# Editing a minibinder against transaldolase

The target is transaldolase: MKSYRVNLELFDKAVHREYRIIQRFFDMGEAEEFKNRFKDIRDKIQSDTATKDELLEVAEVIKRNMN

The starting binder is: QFNISYKNFTSEDVFDLLDEIADMVESPEEAWKLLKKLAKEDPKNKKFYIRAMKIFRELVIRYGNVDEENFSLEDIIELEEEQ

Here is the predicted structure of the unmutated complex.
Amino acid sequence: MKSYRVNLELFDKAVHREYRIIQRFFDMGEAEEFKNRFKDIRDKIQSDTATKDELLEVAEVIKRNMN
Amino acid sequence: QFNISYKNFTSEDVFDLLDEIADMVESPEEAWKLLKKLAKEDPKNKKFYIRAMKIFRELVIRYGNVDEENFSLEDIIELEEEQ
Repeated sequence: MKSYRVNLELFDKAVHREYRIIQRFFDMGEAEEFKNRFKDIRDKIQSDTATKDELLEVAEVIKRNMN
Repeated sequence: QFNISYKNFTSEDVFDLLDEIADMVESPEEAWKLLKKLAKEDPKNKKFYIRAMKIFRELVIRYGNVDEENFSLEDIIELEEEQ
């Protein structure tokens, strides 16, 4: 299986930026759920077990933060 | 406020703007209205404010527990069509 080419440094920065805004504008429960979901996805990326849908979520997060 | 170039803003600048707006408003709906106001009143930075609206809307829809009709794509389209 081909290894995933996710730039984890960019991913971590993007997640941190979005978490900051989510906790400022939305419910703390929503912010914690966001954080936990992307931590779980990050662990799956490192163990090469992330699904295609999970990788698409990562791509969307990175895309919002790339510009 | 001086020689800020629309071409030089980054996503980090957008999140910094949203963080500043969070200090000025009490709700996501107020933030949306303020972004629209900024886009209309400071047209030299209009693209920057529209980018912020697009990012904010994606976050509201995915993670917010709010009424989505208050964050419509129509608002963005109207701003993009204004001269």

Every structure and binding outcome here is computed, and none comes from a measurement.

Design 1. S11L/L59V replaces binder Ser11, which touches target Asn65, and Leu59, which lies against target Glu18 and Ile21. Introduced into the binder, the pair leaves predicted affinity about the same. Leu11 also reaches target Arg17 and Val59 reaches target Ile22, but binder Phe15 loses some packing, so gains and losses may cancel. The starting binder remains the running best.

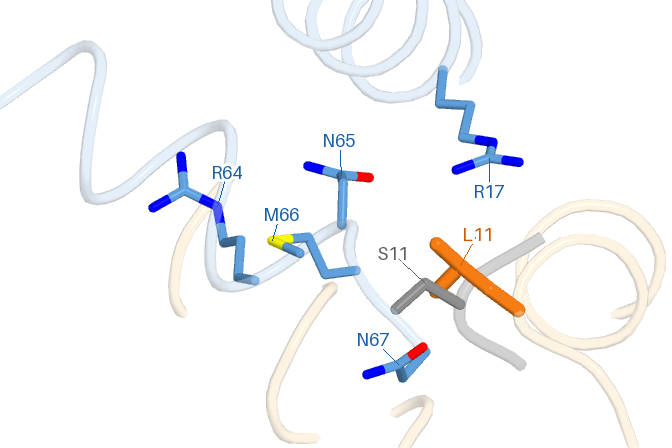
S11L is shown with the old side chain gray, the new one orange, and target Arg17 and Arg64 through Asn67 blue. Each close-up shows one of several predicted models, with close polar atoms joined by dashes; the text follows the consensus of the predictions, so the two can differ.

Design 2. S11M/I55V changes binder Ser11, beside target Asn65, and Ile55, which grazes target Arg64. The resulting complex is predicted to be tighter than with the running best. Met11 lies along target Asn65, Met66 and Asn67, while Val55 stays marginal. A long, flexible side chain plausibly suits this end of the target chain, though neither edit is tested alone. Both carry forward.

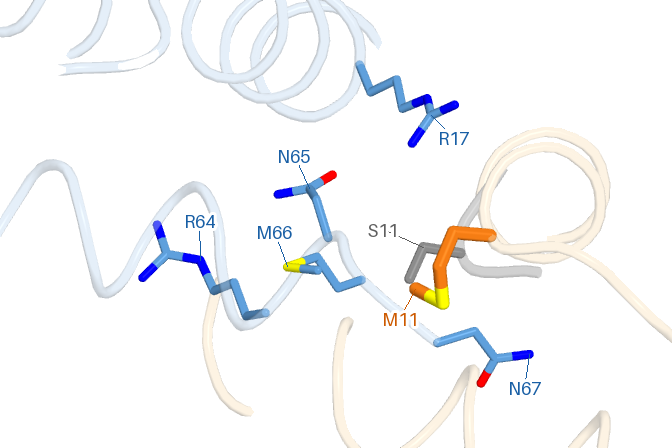
S11M is shown with target Arg17, Asn65, Met66 and Asn67.

Design 3. D19Q/F56Y alters binder Asp19, which forms a salt bridge and a backbone hydrogen bond with target Arg24, and Phe56, which rests on target Phe25. The computed verdict is strongly destabilizing for binding. The binder cannot be placed reliably, so its new contacts are unknown. Removing a paired charge or putting a hydroxyl in a nonpolar patch could each be costly. Neither edit is kept.

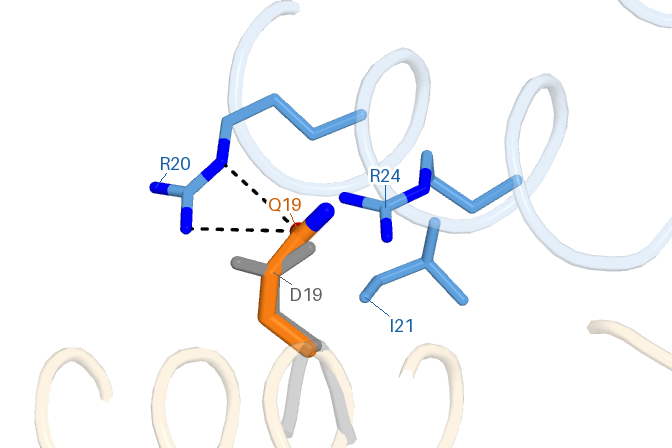
D19Q is shown with target Arg20, Ile21 and Arg24.

Design 4. R51K/E69A changes binder Arg51, which hydrogen-bonds to the backbone of target Arg64 and Met66, and binder Glu69, a loop residue without lasting target contact. Following these edits, the modelled complex shows essentially unchanged binding. Lys51 keeps the bond to target Met66, suggesting that lysine is an adequate donor, and Ala69 stays out of the interface. The running best stands.

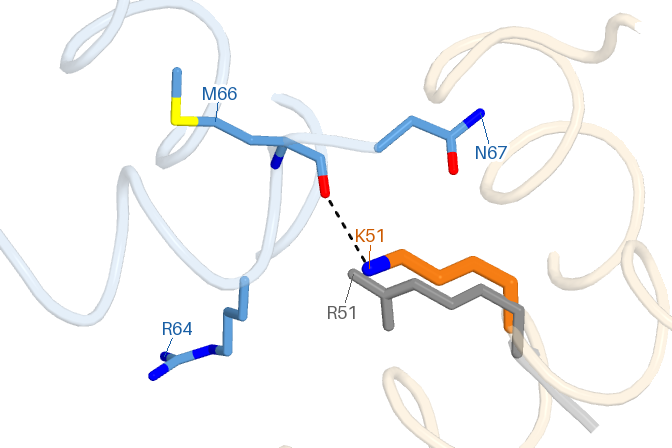
R51K is shown with target Arg64, Met66 and Asn67.

Design 5. R51K/R62T replaces the same donor along with binder Arg62, which pairs with target Glu60 but sits near the positive target Arg64. This variant is predicted to preserve affinity. Lys51 again bonds to target Met66, while Thr62 has no consistent partner. Losing an attraction and a repulsion together may leave little net change. The edits are not adopted.

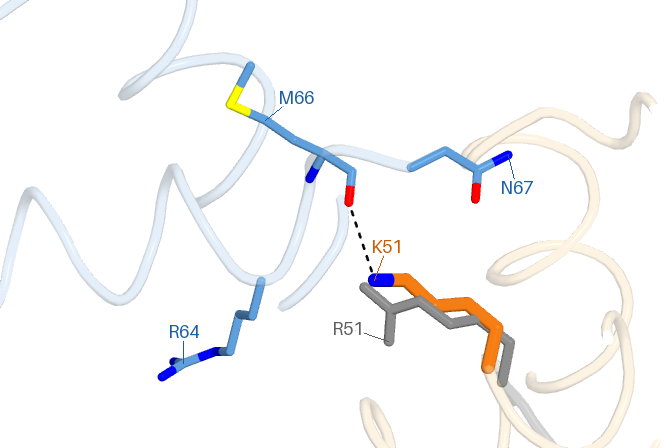
R51K appears beside target Arg64, Met66 and Asn67.

Design 6. D16Y/R51Q changes binder Asp16, salt-bridged to target Arg20, and Arg51, the donor to the backbone of target Arg64 and Met66. Together the edits severely compromise predicted affinity. Neither new residue engages the target steadily. Tyrosine lacks the charge for the bridge, and glutamine may be too short to reach the backbone, but their costs cannot be separated. Both are dropped.

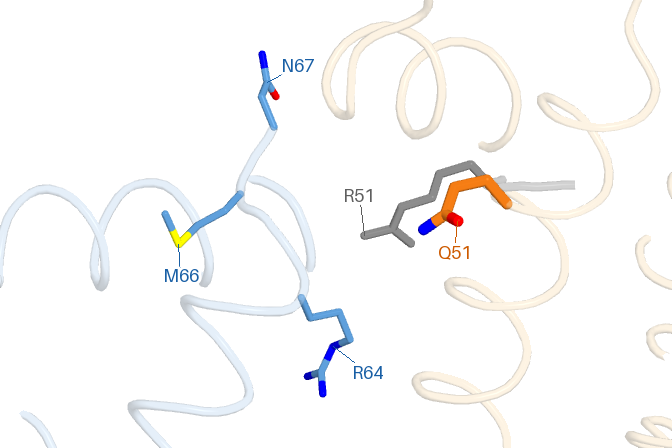
R51Q is shown with target Arg64, Met66 and Asn67.

Design 7. V60F/Y63F alters binder Val60, against target Phe26, and binder Tyr63, which nestles among target Ile22, Phe26, Phe34 and Phe38 and hydrogen-bonds to target Arg64. The complex is expected to be far looser than with the running best. Binder Phe60 disengages, and Phe63 retains only target Phe34. Extra bulk at 60 may disturb the fit, and phenylalanine at 63 has no hydroxyl to offer. The pair is set aside.

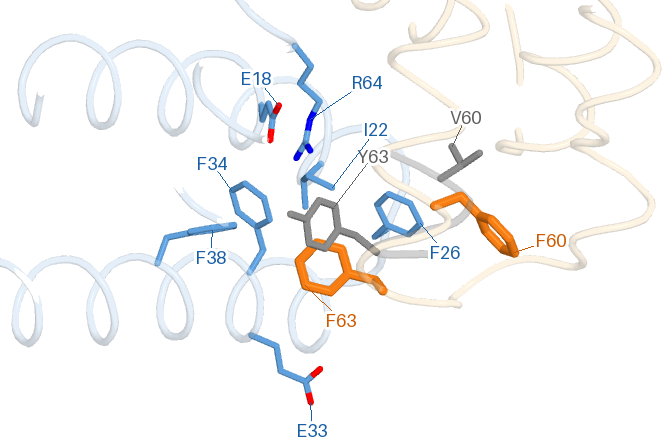
V60F/Y63F is shown with target Ile22, Phe26, Phe34, Phe38 and Arg64.

Design 8. F9Y/E12D changes binder Phe9, whose backbone hydrogen-bonds to target Asn67, and Glu12, which only brushes target Arg17. Following these edits, the complex shows improved computed binding. Tyr9 keeps its backbone bond and adds side-chain hydrogen bonding and packing with target Asn67, while Asp12 forms a salt bridge with target Arg17. The added hydroxyl, a better-placed carboxylate or both may be responsible. This becomes the running best.

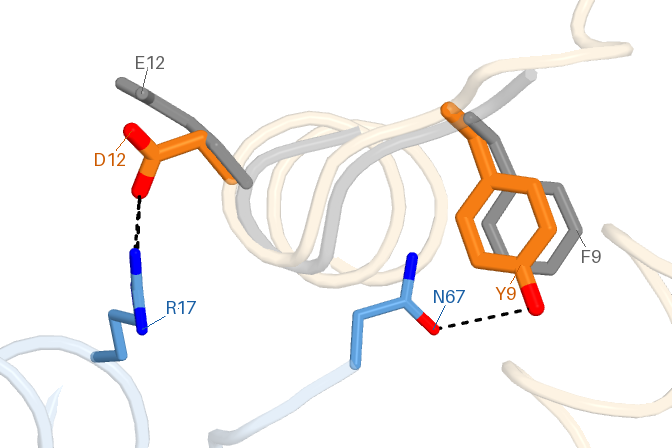
F9Y/E12D is shown with target Arg17 and Asn67.

Design 9. F15Q/V25Y replaces binder Phe15, seated among target Arg17, Glu18, Ile21 and Asn65, and binder Val25, which touches target Phe25. The variant is predicted to lower affinity sharply. Gln15 retains only target Arg17, and binder Tyr25 hardly meets target Phe25. Glutamine probably cannot replace a broad ring that spans separate stretches of the target, although the bulkier loop residue may also hurt. Neither edit carries forward.

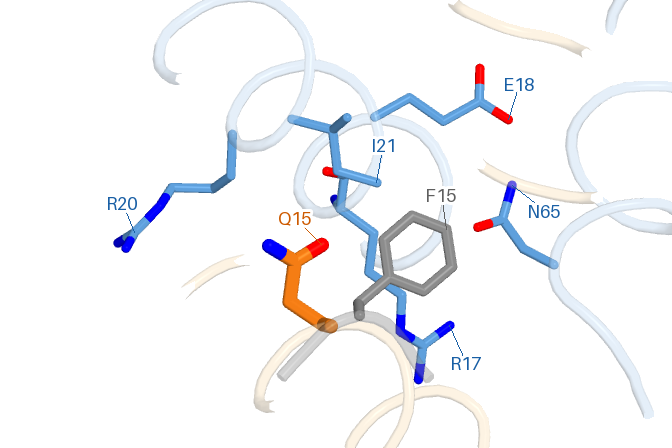
F15Q is shown with target Arg17, Glu18, Ile21 and Asn65.

Design 10. F15D/L18M changes the same Phe15 ring and binder Leu18, both in contact with target Ile21. The prediction is a large destabilization of binding. Asp15 forms a salt bridge with target Arg17, but binder Asp12 loses its own. Met18 touches target Ile21 and Phe25. The new charge seems merely to take over an existing partner while giving up the ring's packing. The running best is unchanged.

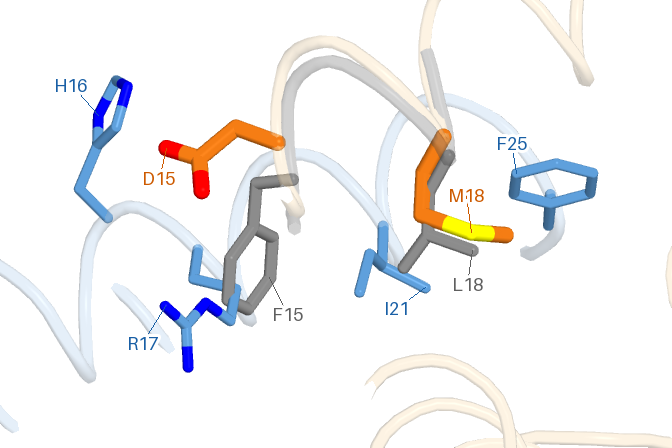
F15D/L18M is shown with target Arg17, Ile21 and Phe25, with the old binder overlaid on the new pose.

Design 11. R51K/V60A alters binder Arg51, bonded to the backbone of target Arg64 and Met66, and Val60, beside target Phe26. Introduced into the binder, these edits improve predicted affinity. Lys51 holds target Met66 and Ala60 still touches target Phe26. Binder Asp19, Ile21 and Phe56 gain packing against target Arg24, Phe25 and Ile21, respectively. R51K has appeared in neutral pairs, hinting that the smaller alanine lets the surfaces settle together, but V60A is not isolated. Both edits join the running best.

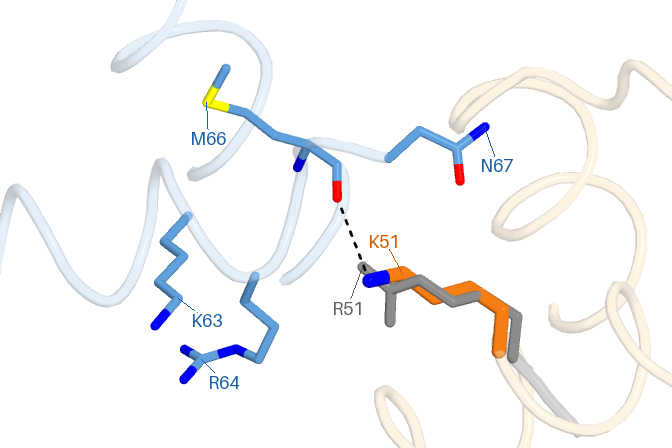
R51K is shown with target Lys63, Arg64, Met66 and Asn67.

Design 12. K51V/Y63I replaces binder Lys51, bonded to the backbone of target Met66, and Tyr63, now against target Ile22 and Phe34. The modelled complex is much looser than with the running best. Val51 loses steady contact, and Ile63 meets target Ile22, Phe26 and Glu30 but not Phe34. Losing a side-chain donor, a ring-to-ring contact or both probably explains the drop. The edits are discarded.

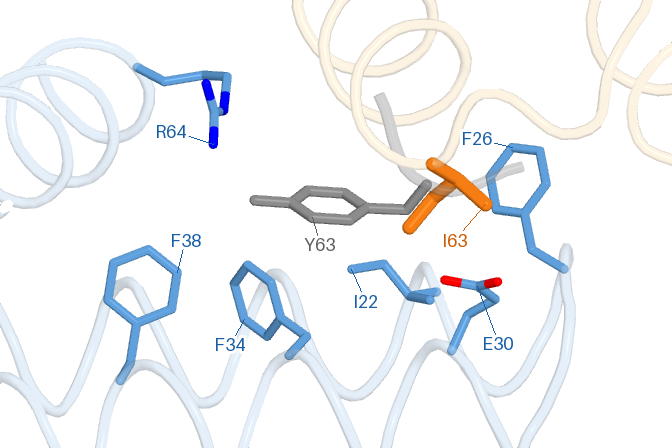
Y63I is shown with target Ile22, Phe26, Glu30 and Phe34.

Design 13. A22I/A60I enlarges binder Ala22, against target Arg24 and Phe25, and Ala60, against target Phe26. Following these edits, predicted binding is greatly impaired. Both positions keep their partners, and binder Ile22 adds contact with target Ile21 and a backbone hydrogen bond to target Arg24. These local contacts do not explain the result. Binder Tyr9 and Phe15 lose contacts farther away, so the bulk may change how the binder sits. Neither edit is retained.

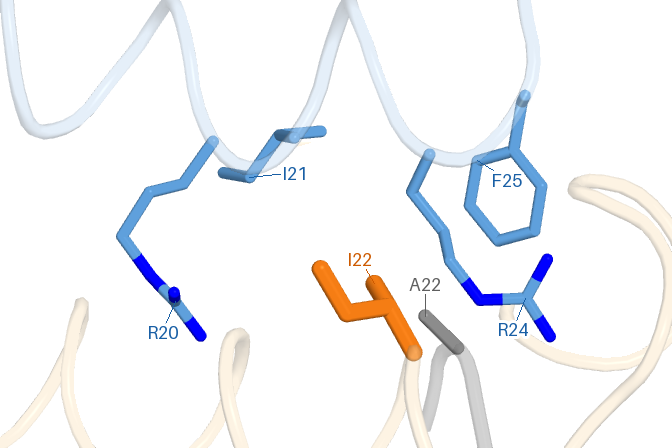
A22I is shown with target Arg20, Ile21, Arg24 and Phe25.

Design 14. M11S/Y63T changes binder Met11, stretched along target Asn65 through Asn67, and Tyr63, against target Ile22 and Phe34. The variant is computed to be strongly affinity-lowering. Ser11 hydrogen-bonds with target Arg17, Asn65 and Asn67, but binder Tyr9 loses its hold on that Asn67. Thr63 touches target Ile22 and Glu30. The new polar bonds apparently do not repay the lost packing, perhaps because water satisfies those groups equally well. The running best stays.

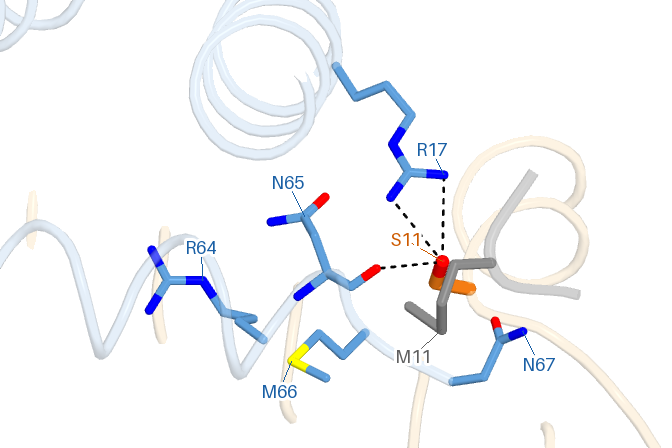
M11S is shown with target Arg17, Asn65, Met66 and Asn67.

Design 15. Y63W/G64I alters binder Tyr63, on target Ile22 and Phe34, and the binder's loop residue Gly64, which skims target Phe26. The edits leave expected affinity badly compromised. Yet Trp63 keeps its partners and adds target Arg37 and Phe38, while Ile64 rests against target Phe26. These contacts do not account for the loss. Crowding, or strain in a loop deprived of glycine's flexibility, is possible. The pair is dropped.

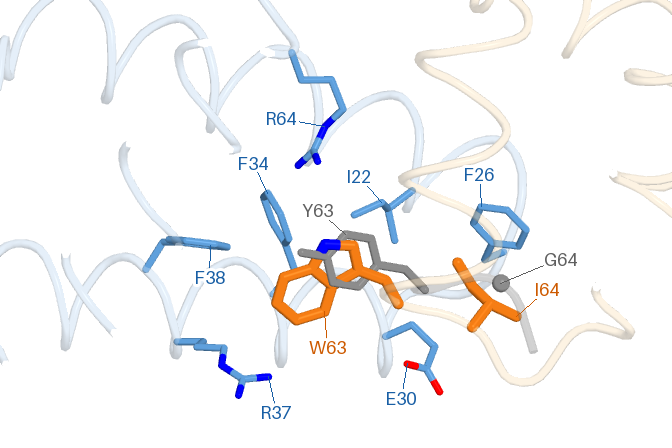
Y63W/G64I is shown with target Ile22, Phe26, Phe34, Arg37 and Phe38.

Design 16. L18E/F56M replaces binder Leu18, on target Ile21, and Phe56, which spans target Ile21, Phe25 and Phe26. The complex is predicted to be far looser than with the running best. Binder Glu18 still meets target Ile21, while Met56 keeps only target Phe25. A charge against a nonpolar side chain is likely costly, as is covering less of this hydrophobic patch. Neither edit is kept.

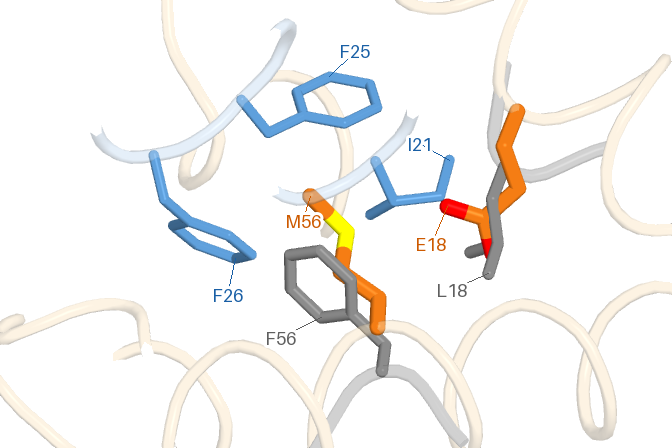
L18E/F56M is shown with target Ile21, Phe25 and Phe26.

Design 17. L18P/R62Y changes binder Leu18, against target Ile21, and Arg62, paired with target Glu60 near target Arg64. The computed verdict is heavily destabilizing for binding, and no dependable arrangement of the complex emerges. Proline lacks the backbone NH that a helix needs and may distort the binder's first helix. Design 5 tolerates losing Arg62, though tyrosine could bring its own cost. The running best stands.

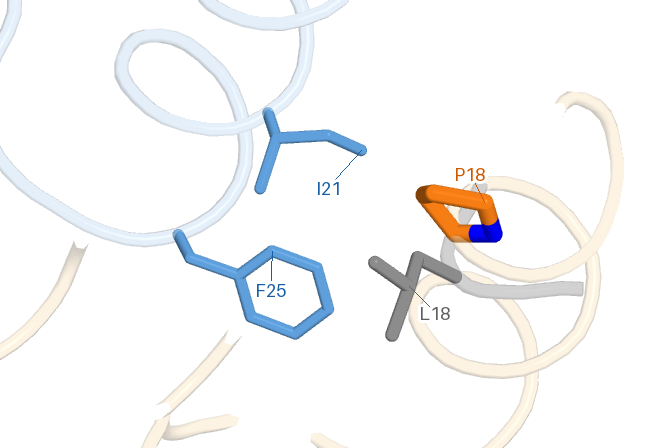
L18P is shown with target Ile21 and Phe25, with the variant overlaid on the earlier design's pose.

Design 18. Y9L/F56E alters binder Tyr9, which touches and hydrogen-bonds to target Asn67, and Phe56, over target Ile21, Phe25 and Phe26. Following these edits, modelled binding is much weaker. The binder shifts: Glu56 pairs with target Arg24, Leu9 disengages, and Met11 leaves the end of the target chain. The new salt bridge seems a poor substitute for the aromatic contacts that position the binder. Both edits are discarded.

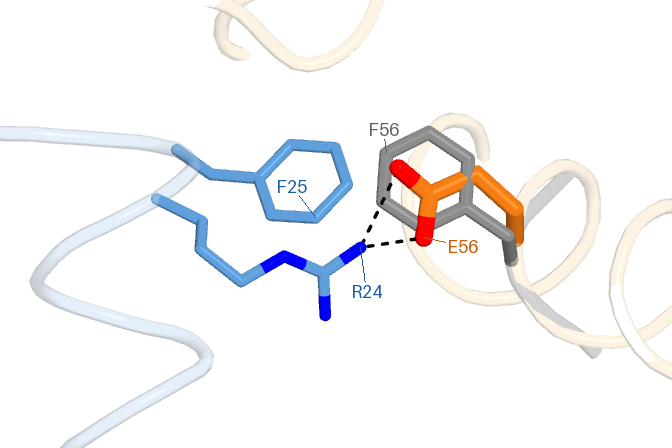
F56E is shown with target Arg24 and Phe25, with the old binder overlaid on the new pose.

Design 19. T10Q/K51Q changes binder Thr10, in glancing contact with target Asn67, and Lys51, bonded to the backbone of target Met66. The variant is predicted to lower affinity. Gln10 finds no stable partner, Gln51 only brushes target Asn67, and binder Glu58 loses its salt bridge to target Arg64. As in design 6, position 51 appears to prefer a long, positive donor, though the edit is again not tested alone. The pair is not adopted.

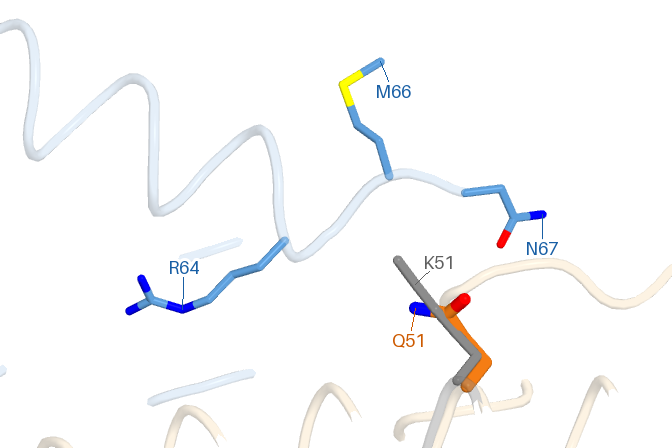
K51Q is shown with target Arg64, Met66 and Asn67.

The best design overall is design 11, which carries F9Y/S11M/E12D/R51K/I55V/V60A and is predicted to bind far better than the starting binder, with a confidently modelled interface.

Its sequence is: QFNISYKNYTMDDVFDLLDEIADMVESPEEAWKLLKKLAKEDPKNKKFYIKAMKVFRELAIRYGNVDEENFSLEDIIELEEEQ

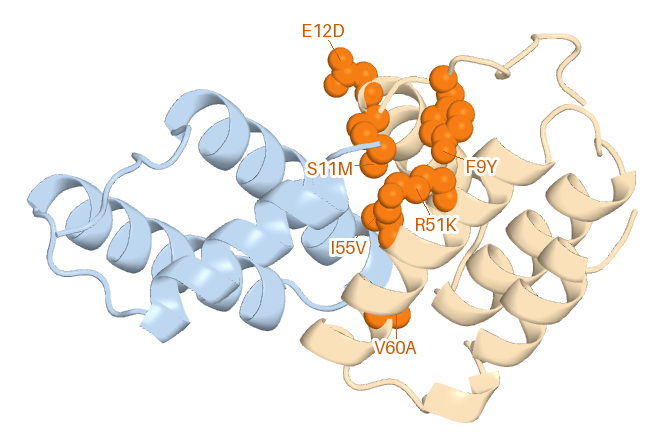
The final complex is shown with the target pale blue, the binder pale orange and the side chains that differ from the start as orange spheres.

Because the edits come in pairs, preferences at single positions remain inferences. The predictions favor a hydrophobic center over target Ile21, Ile22, Phe25, Phe26 and Phe34, covered by binder Phe15, Leu18, Phe56 and Tyr63, with an aliphatic residue at 59. They favor small side chains at binder positions 22 and 60, where alanine is enough to reach the target's rings.

Around that center, the predictions favor binder Tyr9 and Met11 against the end of the target chain, and lysine or arginine at 51 to reach the backbone of target Met66. Acidic residues at binder positions 12, 19, 23 and 58 complement target Lys13, Arg17, Arg20, Arg24 and Arg64. In the binder, the predictions disfavor polar or charged replacements at 15, 18 and 56, proline in the first helix, added bulk at 22, 60 or 64, and every tested replacement of Tyr63. Extra contacts alone do not assure better predicted binding, so the favored designs add them at the edges while keeping the hydrophobic center closely fitted.